# An antibody Fv against the helical face of a transcriptional regulator

The surface this antibody covered on its target, a transcriptional regulator, was mostly helical, with loop and strand residues completing the site. Arginines lay among small and hydrophobic side chains. All structures and binding effects described here were computed, and none was measured.

Target sequence: MTAREVDELFAALADPTRRRVVQLLGEQPRRAGELARAAGVSAPVVSRHLRILLAAGVVTDERVAGDARLRVFRLRHESLVALQAWLDQVQAQWTEQLGAFKRHVEAGAARRGEPAASRAADEGEERP

Starting Fv: VH: QVQLQQSGPRLVRPSQTLSLTCAISGDSVSSESAVWSWIRQSPSRGLEWLGRTYYSSKWSNDYAVSVKSRITVNPDTSRNQFTLQLNSVTPEDTALYYCARMPDDIDSDELYYWGQGTLVTVSS VL: QSALTQPASVSGSPGQSITISCTGTSSNPFFAVFVTWYQQHPDKAPKVLLYYLDKRPSGVSSRFSGSKSGNTASLTISGLQAEDQADYHCSSDYDETSYVFGGGTKLTVL

This is the structural model for those sequences.
Amino acid sequence: MTAREVDELFAALADPTRRRVVQLLGEQPRRAGELARAAGVSAPVVSRHLRILLAAGVVTDERVAGDARLRVFRLRHESLVALQAWLDQVQAQWTEQLGAFKRHVEAGAARRGEPAASRAADEGEERP
Amino acid sequence: QVQLQQSGPRLVRPSQTLSLTCAISGDSVSSESAVWSWIRQSPSRGLEWLGRTYYSSKWSNDYAVSVKSRITVNPDTSRNQFTLQLNSVTPEDTALYYCARMPDDIDSDELYYWGQGTLVTVSS
Amino acid sequence: QSALTQPASVSGSPGQSITISCTGTSSNPFFAVFVTWYQQHPDKAPKVLLYYLDKRPSGVSSRFSGSKSGNTASLTISGLQAEDQADYHCSSDYDETSYVFGGGTKLTVL
């Protein structure tokens, strides 16, 4: 997962109509007309958002057998997994920073086992 | 085949309203597969999209910011046409005006049609 | 002032490949997807060469191709021919309610 792929996913999901379309497709695959009605926008508007989502790889489509002009859209789960993995990575980094900070404070306290000027008392930053 | 035939006056005085008509054959102005647009072209500005009208459960209009306060684009289903009205014109509105059909349905093919163009001069 | 910037002119010799650029103002998800290229000969209405960035309508030569890099779309004409001498315009939907054209590029075949 690259920074460019993450940026593309966030750009694709930055719009409330596109997020609503993704939610609706999370329930079931749908045609563009149904998405327009459910999202409360015109058919041209939803068509534009779908093309953006297709280009970003957030959704995919398949054509109806016997009529290749008709498309059914669905989420591409790989994109959602990638976004979740990015969030998990950020959260893990933050958890590690908290653990490193705790170890630093505890190591500093052990080294000061004698009552020296209580340098820990002068920092409000130590408590998130 | 879809054809777009333009009509309207070619000379308009400053401060008046420019009115053009685009008659459609081979399609309906209320087609949900199409967006009906007005575009103009001048040496100083090149091609400039002015606005569009389209039907999707209801009629909608979108207008370019540069003309939004002066423009109206109206469909006429009984005559199968759409019109441009541009109020309070100045010589800067002198241009070759086109109407166009542009596709708007993700399921449809990519059919673009342009009218023949109407040169409108705004002059005293 | 157009939201899409094109060079005013480009020239090339028969048989060469040339590229015409169309640059948007900052990242725009509509521009990346909805670029349309038009060819316009003198006294004629514009004709679509490419839509949705790189799709070619039936009847348009495969010598015309489209691509993008970052915020710049490109039209490439390979095997340049005398009849390719024309004006070239890019356009795009730019948000839900706006459509824009570039300033146009005059191609001269030397």
């Amino acid at each position: 997962m690259t920074a460019r792929e993450v940026d593309e996913l966030f750009a694709a999901l930055a719009d409330p109509t596109r997020r609503r379309v993704v939610q609706l497709l999370g329930e079931q695959p749908r045609r563009a007309g149904e998405l327009a009605r459910a999202a409360g926008v015109s058919a041209p508007v939803v068509s534009r958002h779908l093309r953006i989502l297709l280009a970003a790889g957030v959704v995919t489509d398949e054509r109806v057998a016997g009529d290749a002009r008709l498309r059914v859209f669905r989420l591409r789960h790989e994109s959602l997994v990638a976004l979740q993995a990015w969030l998990d990575q950020v959260q893990a980094q933050w958890t590690e920073q908290l653990g490193a900070f705790k170890r630093h404070v505890e190591a500093g306290a052990a080294r000061r086992g004698e009552p020296a000027a209580s340098r820990a008392a002068d920092e409000g930053e130590e408590r998130p | 085949q879809v054809q777009l035939q333009q009509s309207g006056p070619r000379l308009v005085r400053p401060s008046q309203t420019l009115s053009l008509t685009c008659a459609i054959s081979g399609d309906s102005v209320s087609s949900e597969s199409a967006v009906w647009s007005w575009i103009r072209q001048s040496p100083s500005r090149g091609l400039e999209w002015l606005g569009r009208t389209y039907y999707s459960s209801k009629w909608s209009n979108d207008y370019a910011v540069s003309v939004k306060s002066r423009i109206t684009v109206n469909p006429d289903t009984s005559r199968n046409q759409f019109t441009l009205q541009l109020n309070s014109v100045t010589p800067e509105d002198t241009a070759l005006y086109y109407c166009a059909r542009m596709p708007d349905d993700i399921d449809s093919d990519e059919l673009y049609y342009w009218g023949q163009g109407t040169l409108v001069t705004v002059s005293s | 002032q157009s939201a899409l910037t094109q060079p005013a002119s480009v020239s090339g010799s028969p048989g060469q490949s040339i590229t015409i650029s169309c640059t948007g103002t900052s990242s725009n998800p509509f521009f990346a997807v909805f670029v349309t290229w038009y060819q316009q000969h003198p006294d004629k209405a514009p004709k679509v060469l490419l839509y949705y960035l790189d799709k070619r309508p039936s009847g348009v030569s495969s010598r015309f191709s489209g691509s993008k890099s970052g915020n710049t779309a490109s039209l490439t004409i390979s095997g340049l021919q005398a009849e390719d001498q024309a004006d070239y315009h890019c356009s795009s939907d730019y948000d839900e309610t706006s459509y824009v054209f570039g300033g146009g590029t005059k191609l001269t075949v030397l």

Antibody residues are labelled HC (heavy chain) or LC (light chain) and numbered sequentially along each chain, not by an antibody scheme. Unlabelled residues belong to the target. Each variant was built on the template, meaning the best design up to that point.

## 1. LC Glu96 to Asp

In CDR-L3, LC Glu96 lay against Val45 and hydrogen-bonded to His49, close to the like charge of Asp15. Per the model, shortening it to Asp probably did not alter affinity, and the template stayed. The aspartate kept the His49 bond and traded packing for a backbone hydrogen bond with Arg48, apparently an even exchange.

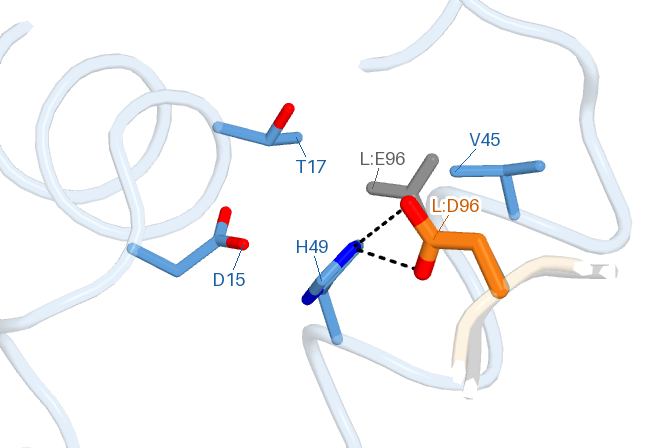
LC Glu96 (gray) to Asp (orange), with target Asp15, Val45 and His49 in blue. Dashes in these pictures mark polar contacts in a single prediction; a bond that most other predictions lack is treated as absent in the text.

## 2. HC Asp105 to His

HC Asp105, in CDR-H3, only grazed Ser47. Introduced here, His was a neutral change for predicted binding and was not kept. It gained a backbone hydrogen bond with Ser47 and leaned on Arg48, but packing lost by HC Ser56 and HC Ile106 may have cancelled the benefit.

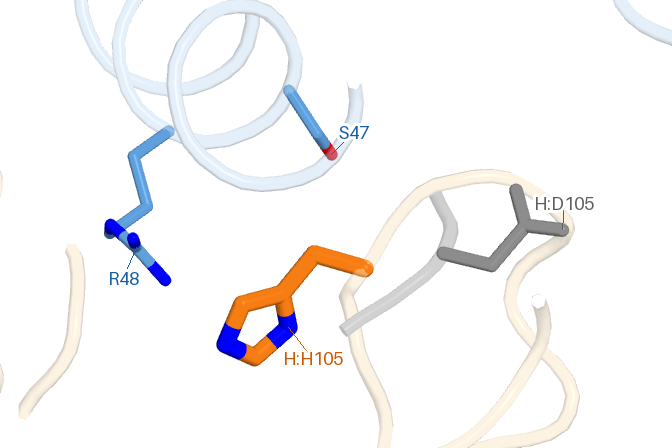
HC Asp105 to His, beside target Ser47 and Arg48.

## 3. LC Val33 to Ile, Phe34 to Lys and Glu96 to Gln

LC Val33 and LC Phe34 of CDR-L1 covered Arg51 and Ile52, the ring also reaching Arg48, while LC Glu96 met Val45 and His49. The triple mutant was expected to bind far less avidly than the template. It could not be placed reliably on the target. I suspect the lysine, facing arginines, though this variant did not separate the substitutions.

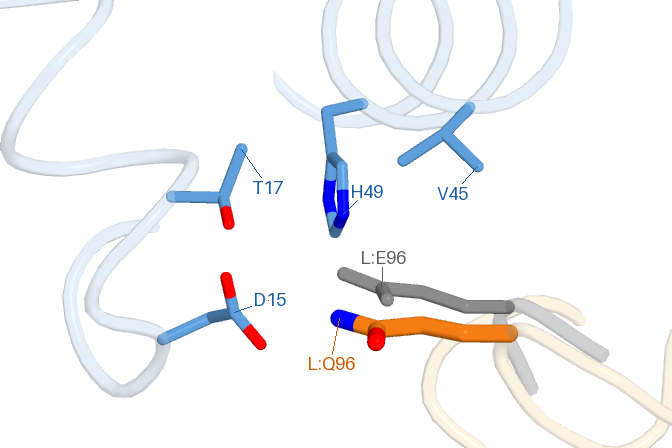
LC Glu96 to Gln, laid onto the template's pose near target Asp15, Val45 and His49.

## 4. HC Ser56 to Arg

HC Ser56, in CDR-H2, rested on Ser42 and hydrogen-bonded to the Ala43 backbone. In the prediction, the Arg variant seemed to bind less strongly than the template. No dependable binding geometry emerged, but a long cationic side chain would plausibly struggle to replace a small hydroxyl so near the target's main chain.

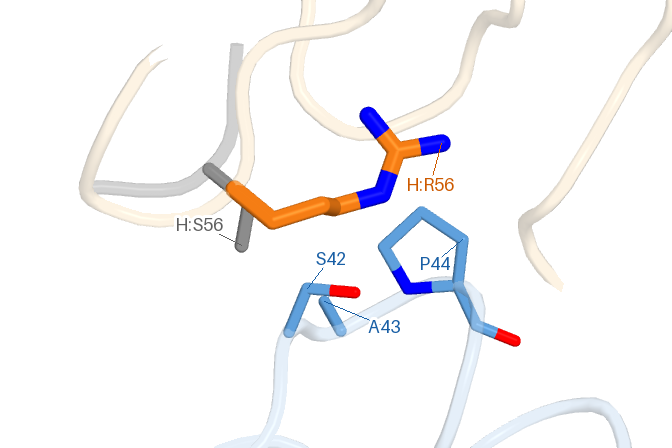
HC Ser56 to Arg, laid onto the template's pose beside target Ser42, Ala43 and Pro44.

## 5. HC Asp104 to Ala

HC Asp104 of CDR-H3 sat against Pro44. Ala, when placed there, shifted computed binding favorably, and this variant became the template. The methyl group only brushed Pro44 and Ser47, while HC Asp105 settled against Ala43. The gain may have come from no longer desolvating a carboxylate beside a proline ring, which offers it no hydrogen bond.

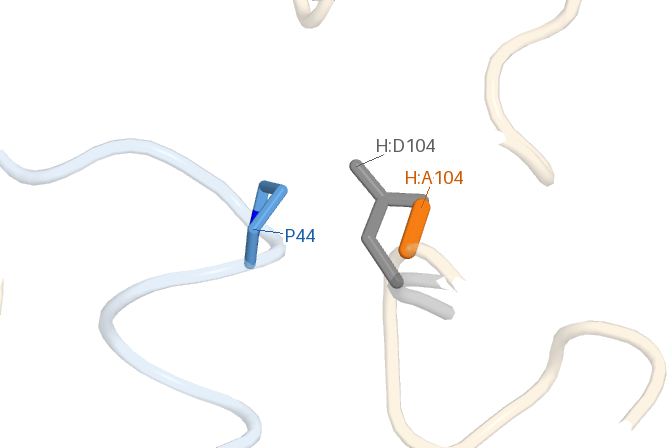
HC Asp104 to Ala, next to target Pro44.

## 6. LC Asn28 to Asp

LC Asn28, in CDR-L1, had no persistent contact with the target. In the Asp variant, the modelled interaction was strengthened, and the substitution was carried forward. The aspartate only skimmed Arg48, but elsewhere LC Phe30 reached Glu8, HC Ala104 closed on Pro44, and HC Arg52 no longer sat near Arg48. HC Asp109 also replaced HC Glu110 as the salt-bridge partner of Arg51. Attraction to this basic patch, with some resettling of the interface, is a reasonable reading.

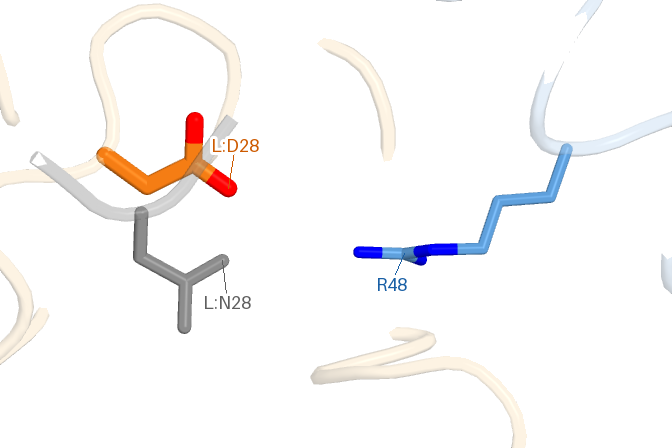
LC Asn28 to Asp, near target Arg48.

## 7. LC Pro29 to Val

Next along the loop, LC Pro29 touched Glu8 and Ala11. Per the model, Val probably left affinity unchanged, so the proline stayed. Valine kept only the Glu8 contact, while LC Asp28 formed a salt bridge with Arg48, perhaps compensating.

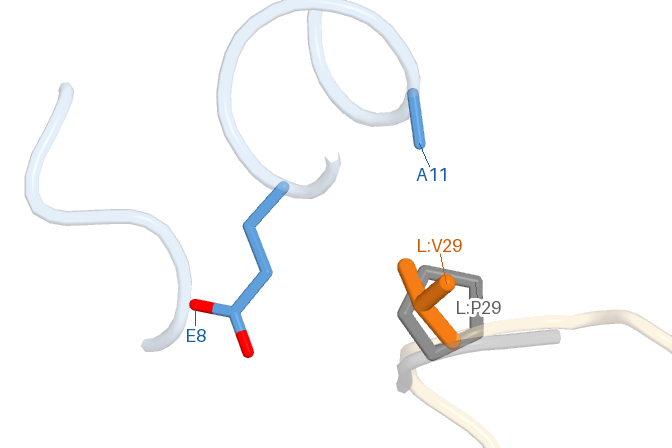
LC Pro29 to Val, with target Glu8 and Ala11.

## 8. HC Asp105 to Gln

HC Asp105 now made glancing contact with Ala43 and Ser47. Introduced into this template, Gln was a setback for predicted binding. It fitted against Ala43, but HC Asp109 lost its salt bridge to Arg51 and HC Ile106 its packing with Arg71. Since His had been tolerated earlier, these indirect losses seem a likelier cause than removal of the charge alone.

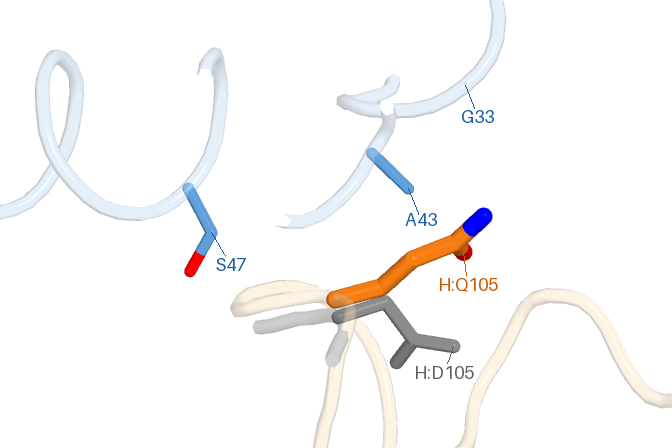
HC Asp105 to Gln, with target Gly33, Ala43 and Ser47.

## 9. HC Asp109 to Phe

HC Asp109, in CDR-H3, lay against Arg51 and paired with its charge. The Phe mutant was expected to bind less avidly than the template. The ring lay on Arg71 instead, and HC Ala104 and HC Ile106 both lost packing. New light-chain salt bridges to Glu8 and Arg51 apparently could not make up for the missing acid.

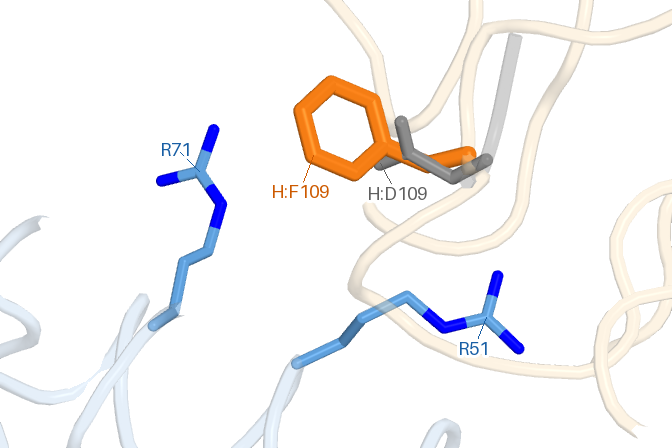
HC Asp109 to Phe, with target Arg51 and Arg71.

## 10. LC Phe30 to His

LC Phe30 of CDR-L1 occupied a largely nonpolar patch formed by Glu8, Ala11, Ala12, Ile52, Ala55 and Ala56. As modelled, the His variant appeared to bind less strongly than the template. Histidine hydrogen-bonded to Arg18 but retained only Ala11 and Ile52 from that patch, suggesting that broad hydrophobic coverage was worth more than the polar bond.

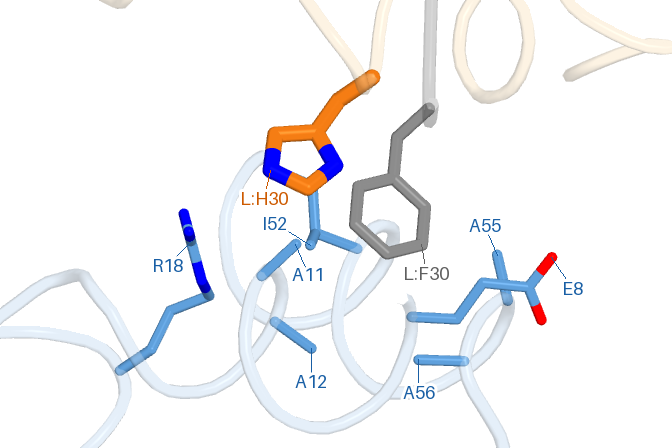
LC Phe30 to His, among target Glu8, Ala11, Ala12, Arg18, Ile52, Ala55 and Ala56.

## 11. LC Phe34 to Arg

LC Phe34 spanned Arg48, Arg51 and Ile52. Arg, when placed in the template, shifted predicted binding very unfavorably. The model found no convincing arrangement of the complex. Repulsion from the target's arginines and loss of nonpolar cover for Ile52 are likely reasons, and would also fit the lysine in variant 3.

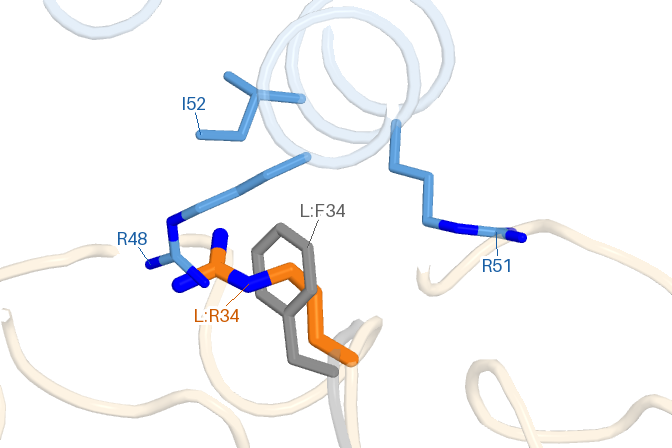
LC Phe34 to Arg, laid onto the template's pose against target Arg48, Arg51 and Ile52.

## 12. HC Ile106 to Asp, HC Asp107 to Leu and LC Phe34 to Asp

In CDR-H3, HC Ile106 nestled among Leu50, Arg51, Arg71 and Phe73, while HC Asp107 paired with Arg31, touched Leu70 and hydrogen-bonded to the Arg71 backbone. LC Phe34 still covered Arg48, Arg51 and Ile52. In the triple variant, the computed interaction was greatly weakened, and its placement was too uncertain to read contacts from. Putting charges at nonpolar contacts and removing a paired acid could each have contributed.

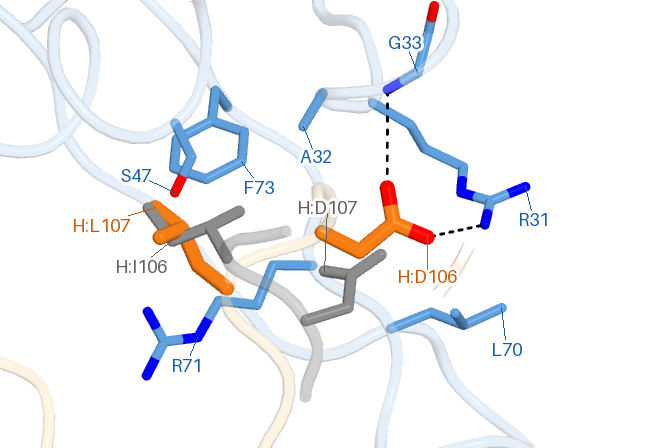
HC Ile106 to Asp and HC Asp107 to Leu, with target Arg31, Ser47, Leu70, Arg71 and Phe73.

## 13. HC Ile106 to Pro

Here HC Ile106 was changed alone, in its niche between Leu50, Arg51, Arg71 and Phe73. Per the model, Pro probably lowered affinity by a large margin. It made a backbone hydrogen bond with Arg71 but none of the former packing, and the salt bridges from HC Asp107 to Arg31 and HC Asp109 to Arg51 disappeared. Proline presumably both underfilled the niche and reshaped the loop.

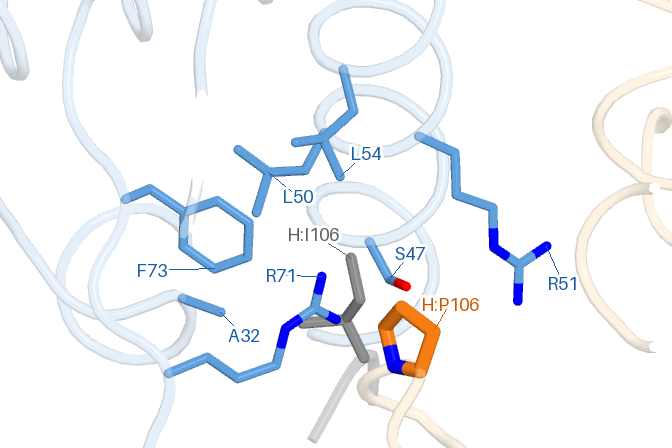
HC Ile106 to Pro, with target Leu50, Arg51, Arg71 and Phe73.

## 14. HC Asp109 to Glu, LC Phe34 to Leu and LC Glu96 to Asp

HC Asp109 paired with Arg51, LC Phe34 lay across Arg48, Arg51 and Ile52, and LC Glu96 met Val45 and His49 near Asp15. Introduced together, these substitutions were an improvement for predicted binding, and all three entered the template.

The longer HC Glu109 bridged both Arg51 and Arg71, and LC Leu34 preserved the ring's contacts. LC Asp96 kept Val45 and His49, gained a salt bridge to Arg48 and was clear of Asp15. Better charge pairing is a plausible explanation, but no single substitution can take the credit, and LC Asp96 alone had been neutral in the starting design.

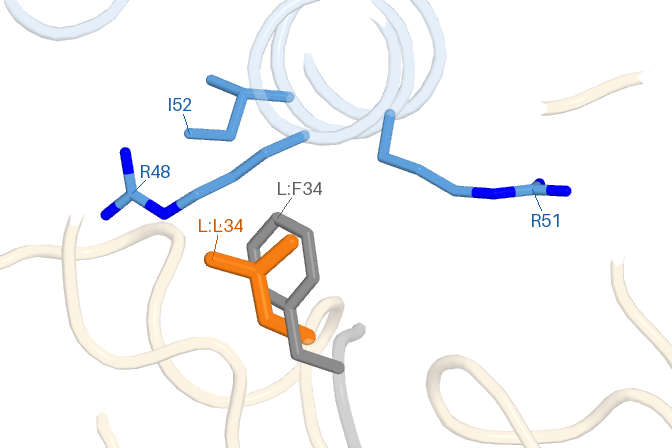
LC Phe34 to Leu, against target Arg48, Arg51 and Ile52.

## 15. HC Tyr54 to Arg, LC Tyr52 to Ser and LC Asp93 to Gly

HC Tyr54 of CDR-H2 hydrogen-bonded to Ser42 and covered Pro44, LC Tyr52 of CDR-L2 leaned on Arg51, and LC Asp93 of CDR-L3 engaged Arg48. This mutant was expected to bind far less avidly than the template. HC Arg54 kept only Pro44, LC Ser52 hydrogen-bonded to Arg51, and LC Gly93 made no lasting contact. HC Ser56 also let go of Ser42 and Ala43, so the damage may have been spread over both chains.

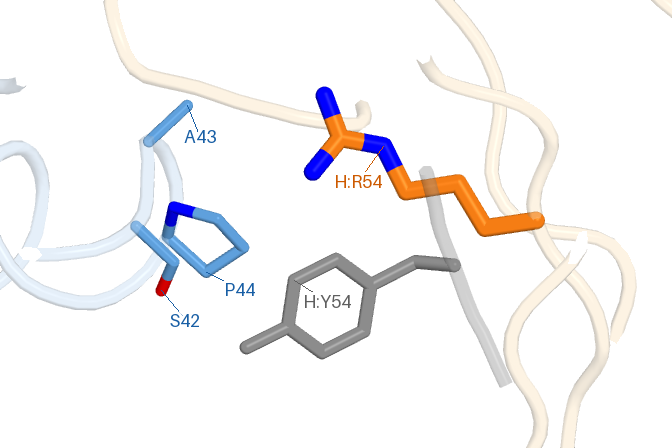
HC Tyr54 to Arg, beside target Ser42, Ala43 and Pro44.

## 16. HC Ala104 to Asp, LC Asp93 to Glu and LC Asp96 to Glu

HC Ala104 touched Pro44, and both LC aspartates engaged Arg48, with LC Asp96 also meeting Val45 and His49. In the prediction, this variant seemed to bind less strongly than the template. HC Asp104 stayed on Pro44 and added a backbone hydrogen bond with Ser47. LC Glu93 kept only its backbone bond with Arg48, while LC Glu96 lost the salt bridge and again approached Asp15. Poorer engagement of Arg48 and the return of charge beside Pro44 may both have counted.

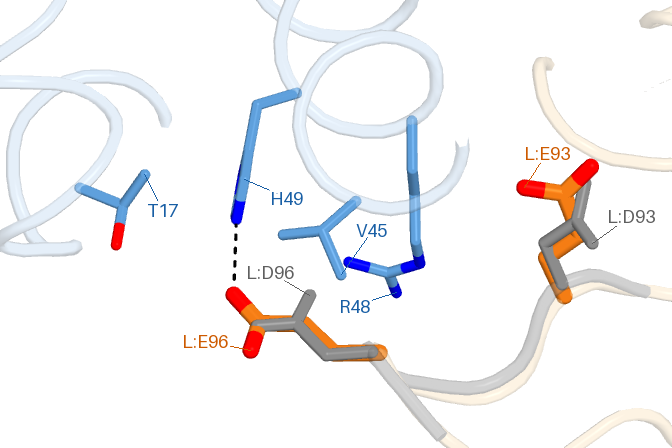
LC Asp96 to Glu and LC Asp93 to Glu, with target Val45, Arg48 and His49.

## What the predictions favor on this surface

Variant 14 was the best overall, with a confidently modelled interface and far better predicted binding than the start. It carried HC Asp104 to Ala, HC Asp109 to Glu, LC Asn28 to Asp, LC Phe34 to Leu and LC Glu96 to Asp.

Final Fv: VH: QVQLQQSGPRLVRPSQTLSLTCAISGDSVSSESAVWSWIRQSPSRGLEWLGRTYYSSKWSNDYAVSVKSRITVNPDTSRNQFTLQLNSVTPEDTALYYCARMPADIDSEELYYWGQGTLVTVSS VL: QSALTQPASVSGSPGQSITISCTGTSSDPFFAVLVTWYQQHPDKAPKVLLYYLDKRPSGVSSRFSGSKSGNTASLTISGLQAEDQADYHCSSDYDDTSYVFGGGTKLTVL

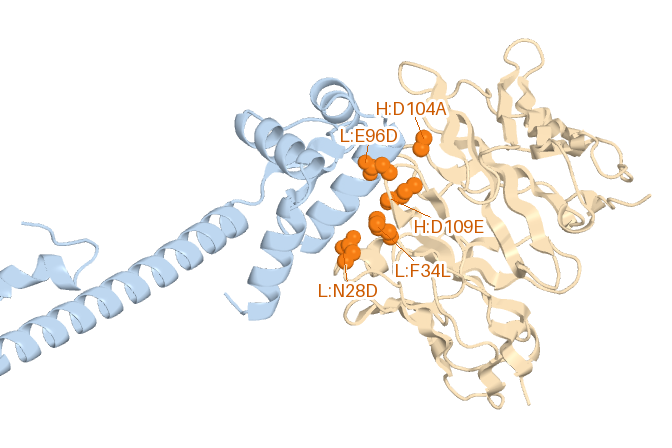
The final complex, with the target pale blue, the antibody pale orange and side chains that differ from the start as orange spheres.

The predictions favor hydrophobic anchors bordered by acids. The anchors are HC Ile106 against Arg51, Arg71 and Phe73, LC Phe30 on the alanine-rich patch, and Leu or Phe at LC 34 over Ile52. The acids face the target's arginines, with HC Glu109 reaching Arg51 and Arg71, and aspartates at LC 28, 93 and 96 around Arg48, although the support for particular side-chain lengths came from combined substitutions. From Ser42 to Pro44, the preferred partners are uncharged: HC Tyr54, HC Ser56 and HC Ala104.

The models argue against positive charge at LC 34 or HC 56, a polar ring at LC 30, proline at HC 106, and trading the acid at HC 109 for an aromatic. They also suggest judging any new contact by what it costs its neighbours, since here an added hydrogen bond or salt bridge often failed to repay the contacts lost around it.